Scientist: The target is a thioesterase domain-containing protein from Tremellomycetes fungi, possibly just one domain, and the site spans several strands and neighbouring loops. The binder is a nanobody, numbered sequentially rather than by an antibody scheme.

The target sequence is: MACLRFLDKCWQTTLAKGGHDRNVLSSLRLLEARPGYLRGVFKIGGKHLNNHNTIHGGVILSLTDTITSLSLSTHGISAPTGVSVNISTEFVRPGGIDGSDLIIVGRVEQLGRTLAYTRCEFYTPPAPPAPPPVQTTTTTDTSASTPDGAGAGEVGLGLGKLVAYGSQTKFMGGAKPILRFSKDGEDEIPLEEQK

The starting nanobody is: QVQLVESGGGLVQAGGSLRLSCAASGRISNALVLGWFRQAPGKERDIVAAILIIVGMEYYADSVKGRFTISRDNAKNTVYLQMNSLKPEDTAVYYCNANFLNRRRGGLYESWGQGTQVTVSS

Folding the sequences together gives this model.
Amino acid sequence: MACLRFLDKCWQTTLAKGGHDRNVLSSLRLLEARPGYLRGVFKIGGKHLNNHNTIHGGVILSLTDTITSLSLSTHGISAPTGVSVNISTEFVRPGGIDGSDLIIVGRVEQLGRTLAYTRCEFYTPPAPPAPPPVQTTTTTDTSASTPDGAGAGEVGLGLGKLVAYGSQTKFMGGAKPILRFSKDGEDEIPLEEQK
Amino acid sequence: QVQLVESGGGLVQAGGSLRLSCAASGRISNALVLGWFRQAPGKERDIVAAILIIVGMEYYADSVKGRFTISRDNAKNTVYLQMNSLKPEDTAVYYCNANFLNRRRGGLYESWGQGTQVTVSS
């Protein structure tokens, strides 16, 4: 979990600065990270709603910026991760209401010396596992339910419906990794190629 | 693909000036970022300066701020690096770089020049 711990540090540092991310996006939690990949969850609250009482498109655009920027830190680059050159978001379905969660997956598509190109996708949470059948006798087994989060596997990802997708191009400004991570993100790898 | 060719390098005494040029075979006004990098022997290629075209900003590495100026001439499809108050540590091969949006699929492509040597003697 070295990659996730590093991203959590980057995110907490960003929140501590008290700007837009703190004021609007503080309910974002990071769930999984490995080189080039980030998954998080965002809790929708009342301050995030548009005039139709669903998540404001501007909040989703802000999350596009923040998640794709944090995705660059999966390669060991400290925040801030450069300057936004382009941010784009396409809305596909309503994003949710007060109290709903929104799952966000970020990916680094290209990481060059000058520019980085990143993408993200927004999903509703997966449906909860069905509860076990309830028996009408005194012999019940309600403990057999599958825990939440079981659908996060690579094949199915454990995701609901696509809500939105986006991309960001960032100018990296000479930013360099200070850490590297194993392919699964579990371990820190020494920087052996310093020149 | 846009081709980039650098020129204007050479030998100069410390405190002197040089102007690098980068001629492009296509429209540089279509780039997202135009930049100059340098590579000293045994070191990695590092960014020196860039123009962020859409954003309208210039970027300079701390080591060159106040001494180097990046500019462009869209009519000539040329990017320039004016280097003043040169120091021996500015000795390197200087590379021009341009980055473009791939309009068909998204993503980026970039072009590099082949480099021009700058040597600053003390």
């Amino acid at each position: 979990m070295a990659c996730l711990r590093f991203l959590d540090k980057c995110w907490q540092t960003t929140l501590a600065k008290g700007g837009h991310d703190r004021n609007v996006l503080s309910s974002l939690r990071l769930l999984e990270a490995r080189p080039g990949y980030l998954r998080g969850v965002f809790k929708i609250g009342g301050k995030h709603l548009n005039n139709h009482n669903t998540i404001h498109g501007g909040v989703i655009l802000s999350l596009t910026d923040t998640i794709t920027s944090l995705s660059l830190s999966t390669h060991g680059i400290s925040a801030p991760t450069g300057v936004s050159v382009n941010i784009s978001t396409e809305f596909v379905r309503p994003g949710g209401i007060d109290g709903s969660d929104l799952i966000i997956v970020g990916r680094v598509e290209q990481l060059g010396r000058t520019l980085a190109y990143t993408r993200c996708e927004f999903y509703t949470p997966p449906a909860p596992p069905a509860p076990p059948p309830v028996q009408t006798t005194t012999t019940t087994d309600t403990s057999a339910s599958t825990p939440d989060g079981a659908g996060a596997g690579e094949v199915g990802l454990g995701l609901g419906k696509l809500v939105a997708y986006g991309s960001q191009t960032k100018f990296m400004g000479g930013a360099k990794p200070i850490l590297r991570f194993s392919k699964d993100g579990e371990d820190e790898i020494p920087l052996e190629e310093q020149k | 693909q846009v081709q980039l060719v650098e020129s204007g390098g050479g030998l100069v005494q410390a405190g002197g000036s040089l102007r690098l040029s980068c001629a492009a075979s296509g429209r540089i006004s279509n780039a997202l970022v135009l930049g100059w990098f340098r590579q000293a022997p045994g070191k990695e290629r590092d960014i020196v300066a860039a123009i962020l075209i859409i954003v309208g900003m210039e970027y300079y590495a701390d080591s060159v701020k106040g001494r180097f100026t990046i500019s462009r001439d869209n009519a000539k499809n040329t990017v320039y690096l004016q280097m003043n108050s040169l120091k021996p540590e500015d000795t390197a091969v200087y590379y021009c770089n341009a980055n473009f949006l791939n309009r068909r699929r998204g993503g980026l492509y970039e072009s590099w020049g082949q480099g021009t040597q700058v040597t600053v003697s003390s």

Colleague: Its CDRs cover the target's hydrophobic Leu115, Tyr117 and Phe171, with help from its framework. Every structure and binding effect here is a computed estimate, presumably reasonable but unmeasured.

Scientist: The first round is L52W/Y59H/N99V/G107L. Binder Leu52 and Tyr59 touch target Phe171, Asn99 meets target Leu115, and Gly107 grazes target Gln110. Would this variant bind less well?

Colleague: Yes, less well, by prediction. No reliable pose emerges, so crowding by tryptophan near target Phe171 is only one possibility.

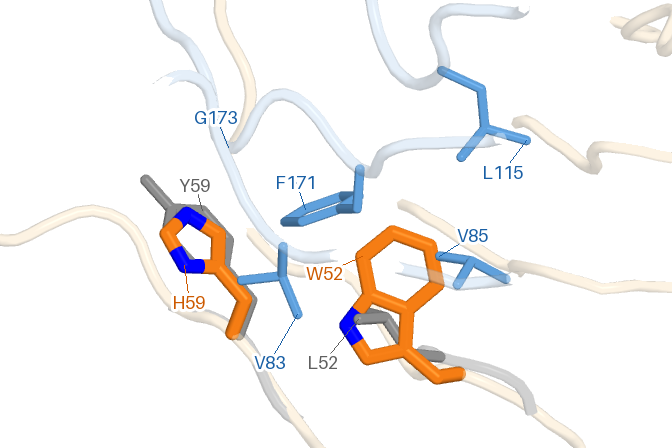
L52W/Y59H overlaid on the earlier pose near target Val83, Phe171 and Gly173, with old side chains gray, new ones orange and target residues blue. The close-ups each come from a single predicted structure, whose polar contacts are dashed; a bond that most other predictions lack is treated as absent in the text.

Scientist: In CDR3, Gly106 and Gly107 skim target Tyr117. Rate G106R/G107R as positive, negative or null for affinity.

Colleague: Positive, most likely, in the prediction, so this becomes the working design. Binder Arg106 and Leu101 now rest against target Tyr117. That packing may outweigh repulsion between Arg106 and target Arg119.

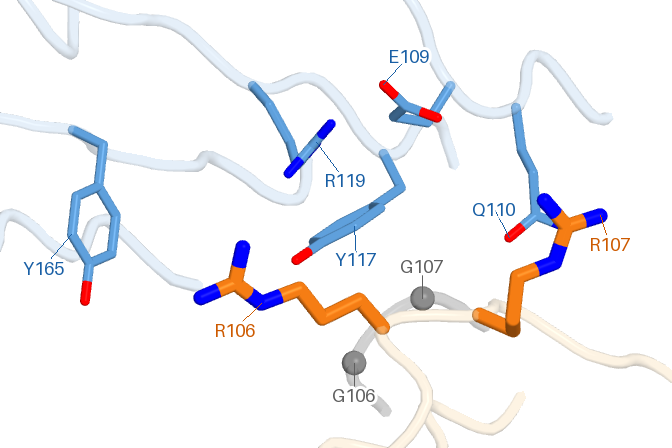
G106R/G107R beside target Gln110, Tyr117 and Arg119.

Scientist: Does L52I/R106S/R107T/L108R improve affinity? Binder Leu108 lies against target Leu115, Ala116 and Tyr117, with a backbone hydrogen bond to target Gln110.

Colleague: No, predicted affinity drops sharply, with no dependable pose. A charge on that hydrophobic patch is a plausible cause, though not isolated.

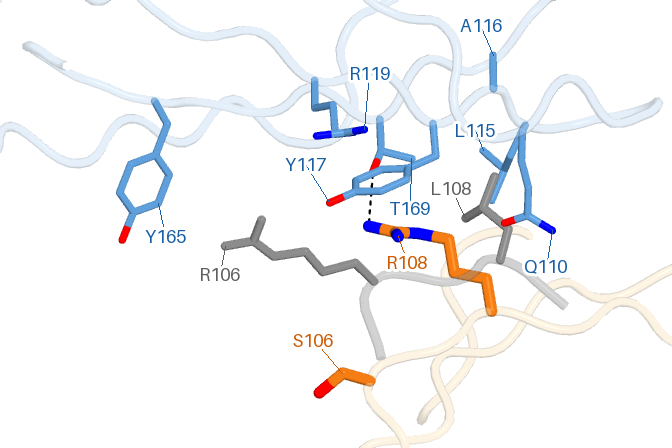
L108R and R106S near target Gln110, Leu115 and Tyr117.

Scientist: Binder Tyr59 hydrogen-bonds to the backbone of target Gly173, and Asn99 to target Thr114. Would Y59T/N99Y/R103A/R107Q bind less well than the working design?

Colleague: Yes, it is predicted to bind far less well, and its placement is uncertain. Threonine may fall short of the target, and tyrosine may be too bulky at 99.

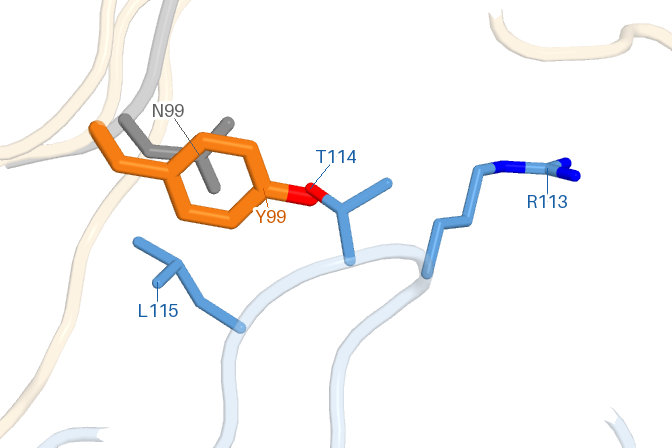
N99Y beside target Arg113, Thr114 and Leu115.

Scientist: How would you rate R106K, replacing the arginine that lies on target Tyr117?

Colleague: Null for predicted affinity, so arginine stays. Lysine hardly reaches the ring, suggesting that this contact matters little.

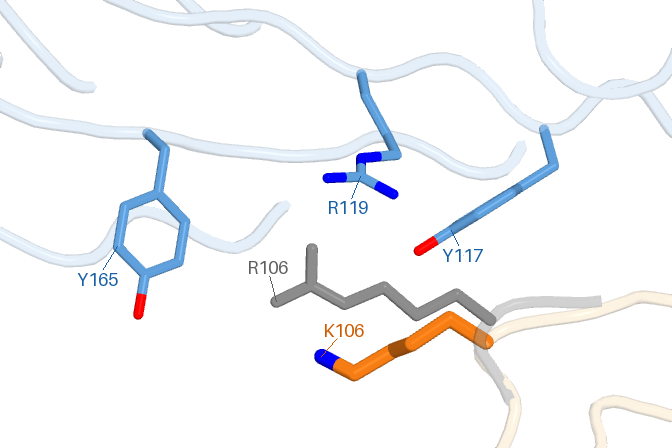
R106K near target Tyr117 and Arg119.

Scientist: Tell me whether N99D/L108H improves affinity. Both original residues touch target Leu115.

Colleague: No, computed affinity drops. There is no trustworthy pose, but added charge and polarity probably suit that leucine's surroundings poorly.

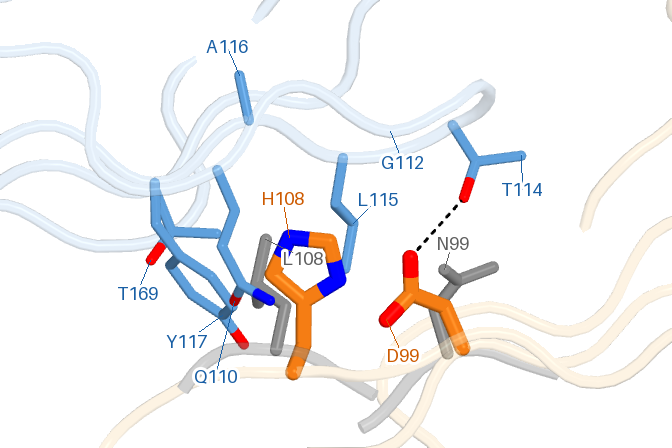
N99D/L108H around target Thr114, Leu115 and Tyr117.

Scientist: Would L52F/R107E weaken binding? Binder Leu52 contacts target Phe171, while Arg107 brushes target Gln110.

Colleague: Yes, weaker binding is predicted, without a clear pose. Both aromatic replacements at 52 belong to losing variants, hinting at limited room, but the charge reversal could also matter.

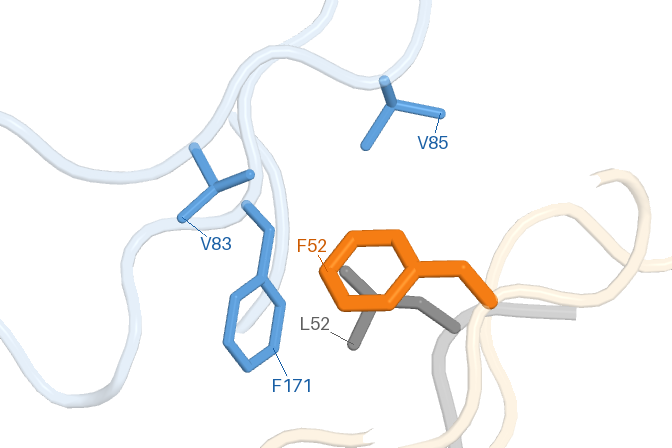
L52F near target Val83, Val85 and Phe171.

Scientist: Rate L101F, at a CDR3 leucine that leans on target Tyr117.

Colleague: Positive for predicted affinity, and it joins the working design. Phenylalanine keeps that contact, while binder Arg106 withdraws from target Tyr117 and Arg119. An aromatic ring probably fits the tyrosine better.

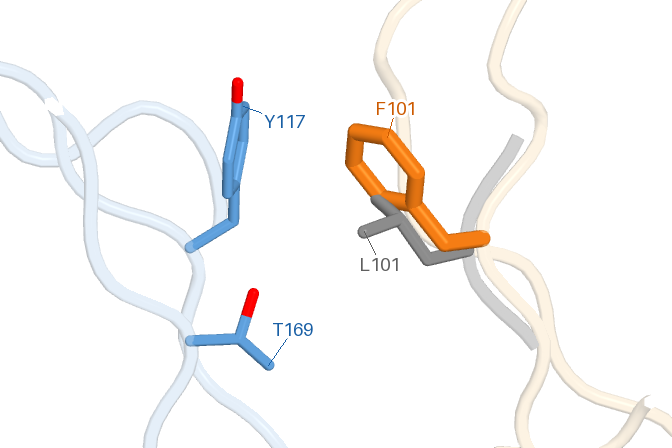
L101F beside target Tyr117 and Thr169.

Scientist: Does A31I/F101L/R106G/Y109G improve affinity? Binder Phe101 touches target Tyr117, Arg106 only grazes it, and Ala31 and Tyr109 make no lasting contact.

Colleague: No, modelled affinity falls. Binder Leu101 still meets the tyrosine, Met57 gains packing with target Val83, and Arg103 hydrogen-bonds to target Asn86. Giving up the helpful ring at 101 likely costs more than these add.

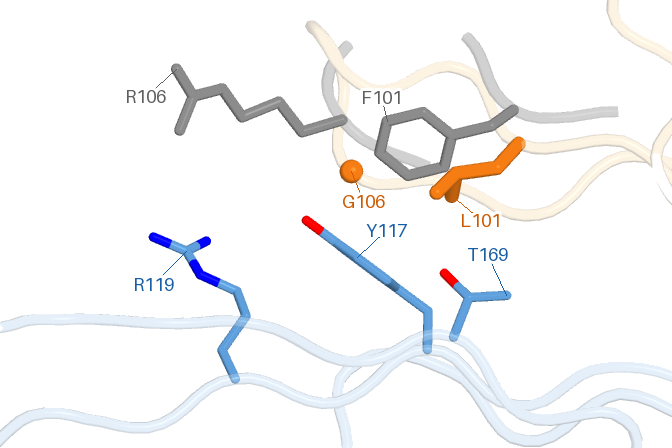
F101L and R106G near target Tyr117, Arg119 and Thr169.

Scientist: Would L52I alone bind less well? That CDR2 leucine sits against target Val83 and Phe171.

Colleague: No, about as well, by prediction, and the working design keeps leucine. Isoleucine retains only the Phe171 contact, which apparently suffices. This shifts suspicion in the third round toward the other mutations.

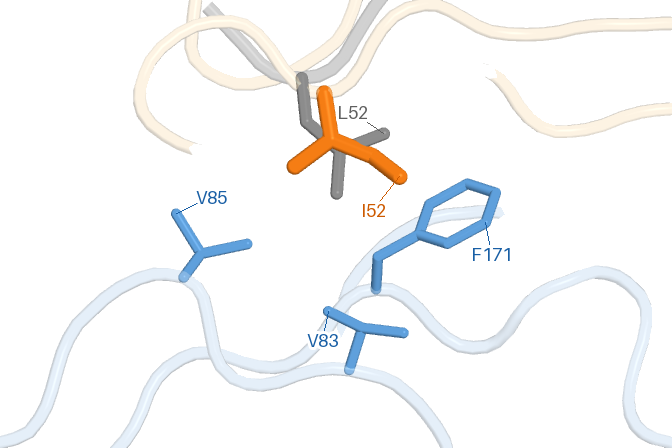
L52I beside target Val83, Val85 and Phe171.

Scientist: Is L32N/F101Y positive, negative or null? Leu32 in CDR1 covers target Leu115, and Phe101 meets target Tyr117.

Colleague: Strongly negative, the prediction says. Binder Tyr101 adds a hydrogen bond to target Tyr117, but Asn32 scarcely reaches target Leu115. Lost hydrophobic cover may be responsible, although the new hydroxyl could also carry a cost.

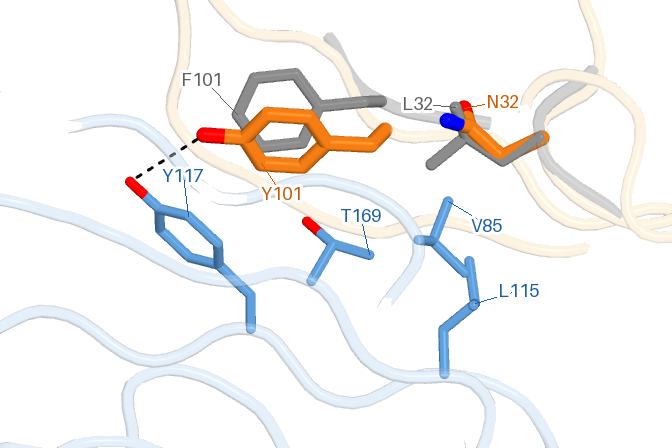
L32N/F101Y near target Val85, Leu115 and Tyr117.

Scientist: Does M57L/Y59K/F101M/L108N raise affinity? Binder Met57 skims target Val83, Tyr59 lies on target Phe171, and Phe101 and Leu108 share target Tyr117.

Colleague: No, expected affinity falls steeply, and no pose is convincing. Removing two rings and a leucine probably strips away too much packing.

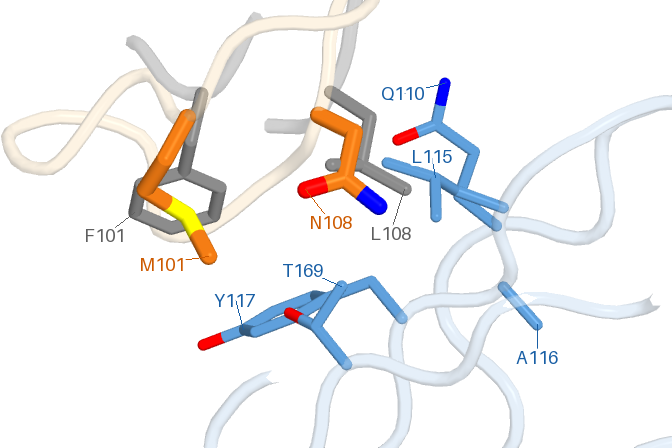
L108N and F101M near target Gln110, Leu115 and Tyr117.

Scientist: Would L32M/V55L bind less well? Binder Leu32 contacts target Leu115, and Val55 just reaches target Ser84.

Colleague: No, predicted binding is about the same, and neither mutation is kept. Binder Met32 touches target Leu115 and Thr169, while Leu55 stays peripheral. Position 32 seems to accept another nonpolar side chain.

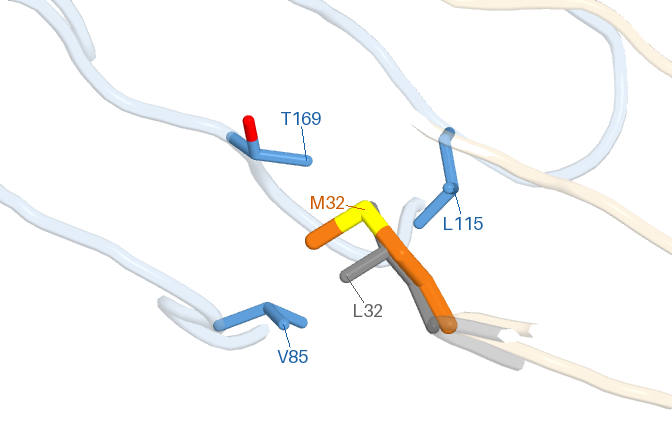
L32M beside target Val85, Leu115 and Thr169.

Scientist: Rate N99K/F101M. Binder Asn99 nestles against target Thr114 and Leu115, and Phe101 against target Tyr117.

Colleague: Very negative for computed affinity. Binder Lys99 keeps target Leu115 and Met101 keeps target Tyr117, but nearby contacts shift: binder Leu32 loses target Leu115, and Val33 loses target Thr114. The long, charged lysine may disturb its neighbours, compounding the loss of the ring.

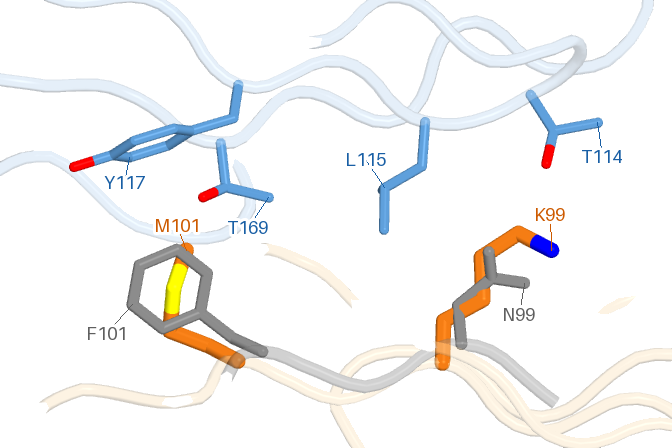
N99K/F101M near target Thr114, Leu115 and Tyr117.

Scientist: Does L32A/L52I/G56R/N99A improve affinity? Binder Leu32 and Asn99 touch target Leu115, Leu52 touches target Val83 and Phe171, and Gly56 has no steady partner.

Colleague: Yes, predicted affinity improves, and all four are kept. Both alanines contact target Leu115, Ile52 keeps target Phe171, and Arg56 stays free. Binder Phe37, Ile47 and Ile54 gain packing with target Thr114, Gly173 and Val85 respectively, though hydrogen bonds to target Thr114 and Gly173 disappear. Smaller side chains may let the surfaces settle together, but no single mutation can take the credit.

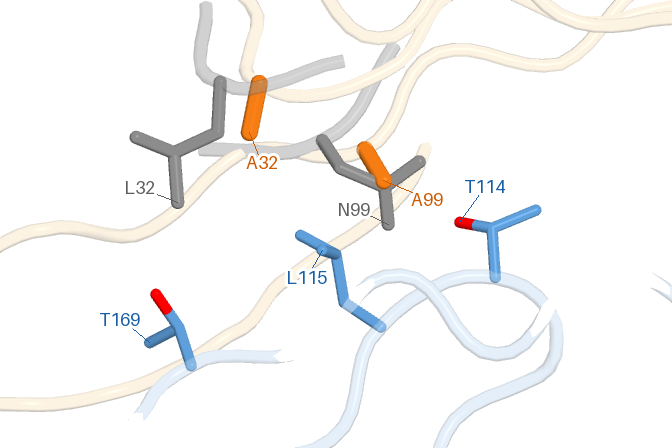
N99A and L32A around target Thr114, Leu115 and Thr169.

Scientist: Which design is best overall?

Colleague: That one, carrying L32A/L52I/G56R/N99A/L101F/G106R/G107R. It is predicted to bind far better than the start, with moderate confidence in its interface.

Its sequence is: QVQLVESGGGLVQAGGSLRLSCAASGRISNAAVLGWFRQAPGKERDIVAAIIIIVRMEYYADSVKGRFTISRDNAKNTVYLQMNSLKPEDTAVYYCNAAFFNRRRRRLYESWGQGTQVTVSS

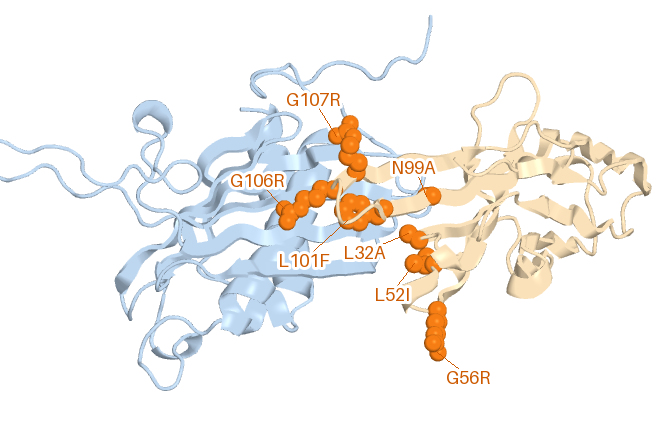
The final complex, with the target pale blue, the binder pale orange and side chains changed from the start as orange spheres.

Scientist: So what does this target want from a binder?

Colleague: The predictions favor nonpolar cover for its Leu115, Tyr117 and Phe171. On the binder, that means phenylalanine at 101, the only gain traced to one mutation, along with leucine at 108, leucine or isoleucine at 52, and tyrosine at 59. Position 32 appears to prefer a nonpolar side chain and 99 a small one, with alanine suiting both. In the framework, Phe37 meets target Arg113 and Asp46 forms a salt bridge with target Lys176, though neither position is varied.

The predictions disfavor polar or charged replacements at 108, bulk or charge at 99, aromatics at 52 and asparagine at 32. Those cautions are inferences, since each comes from mutations made in combination.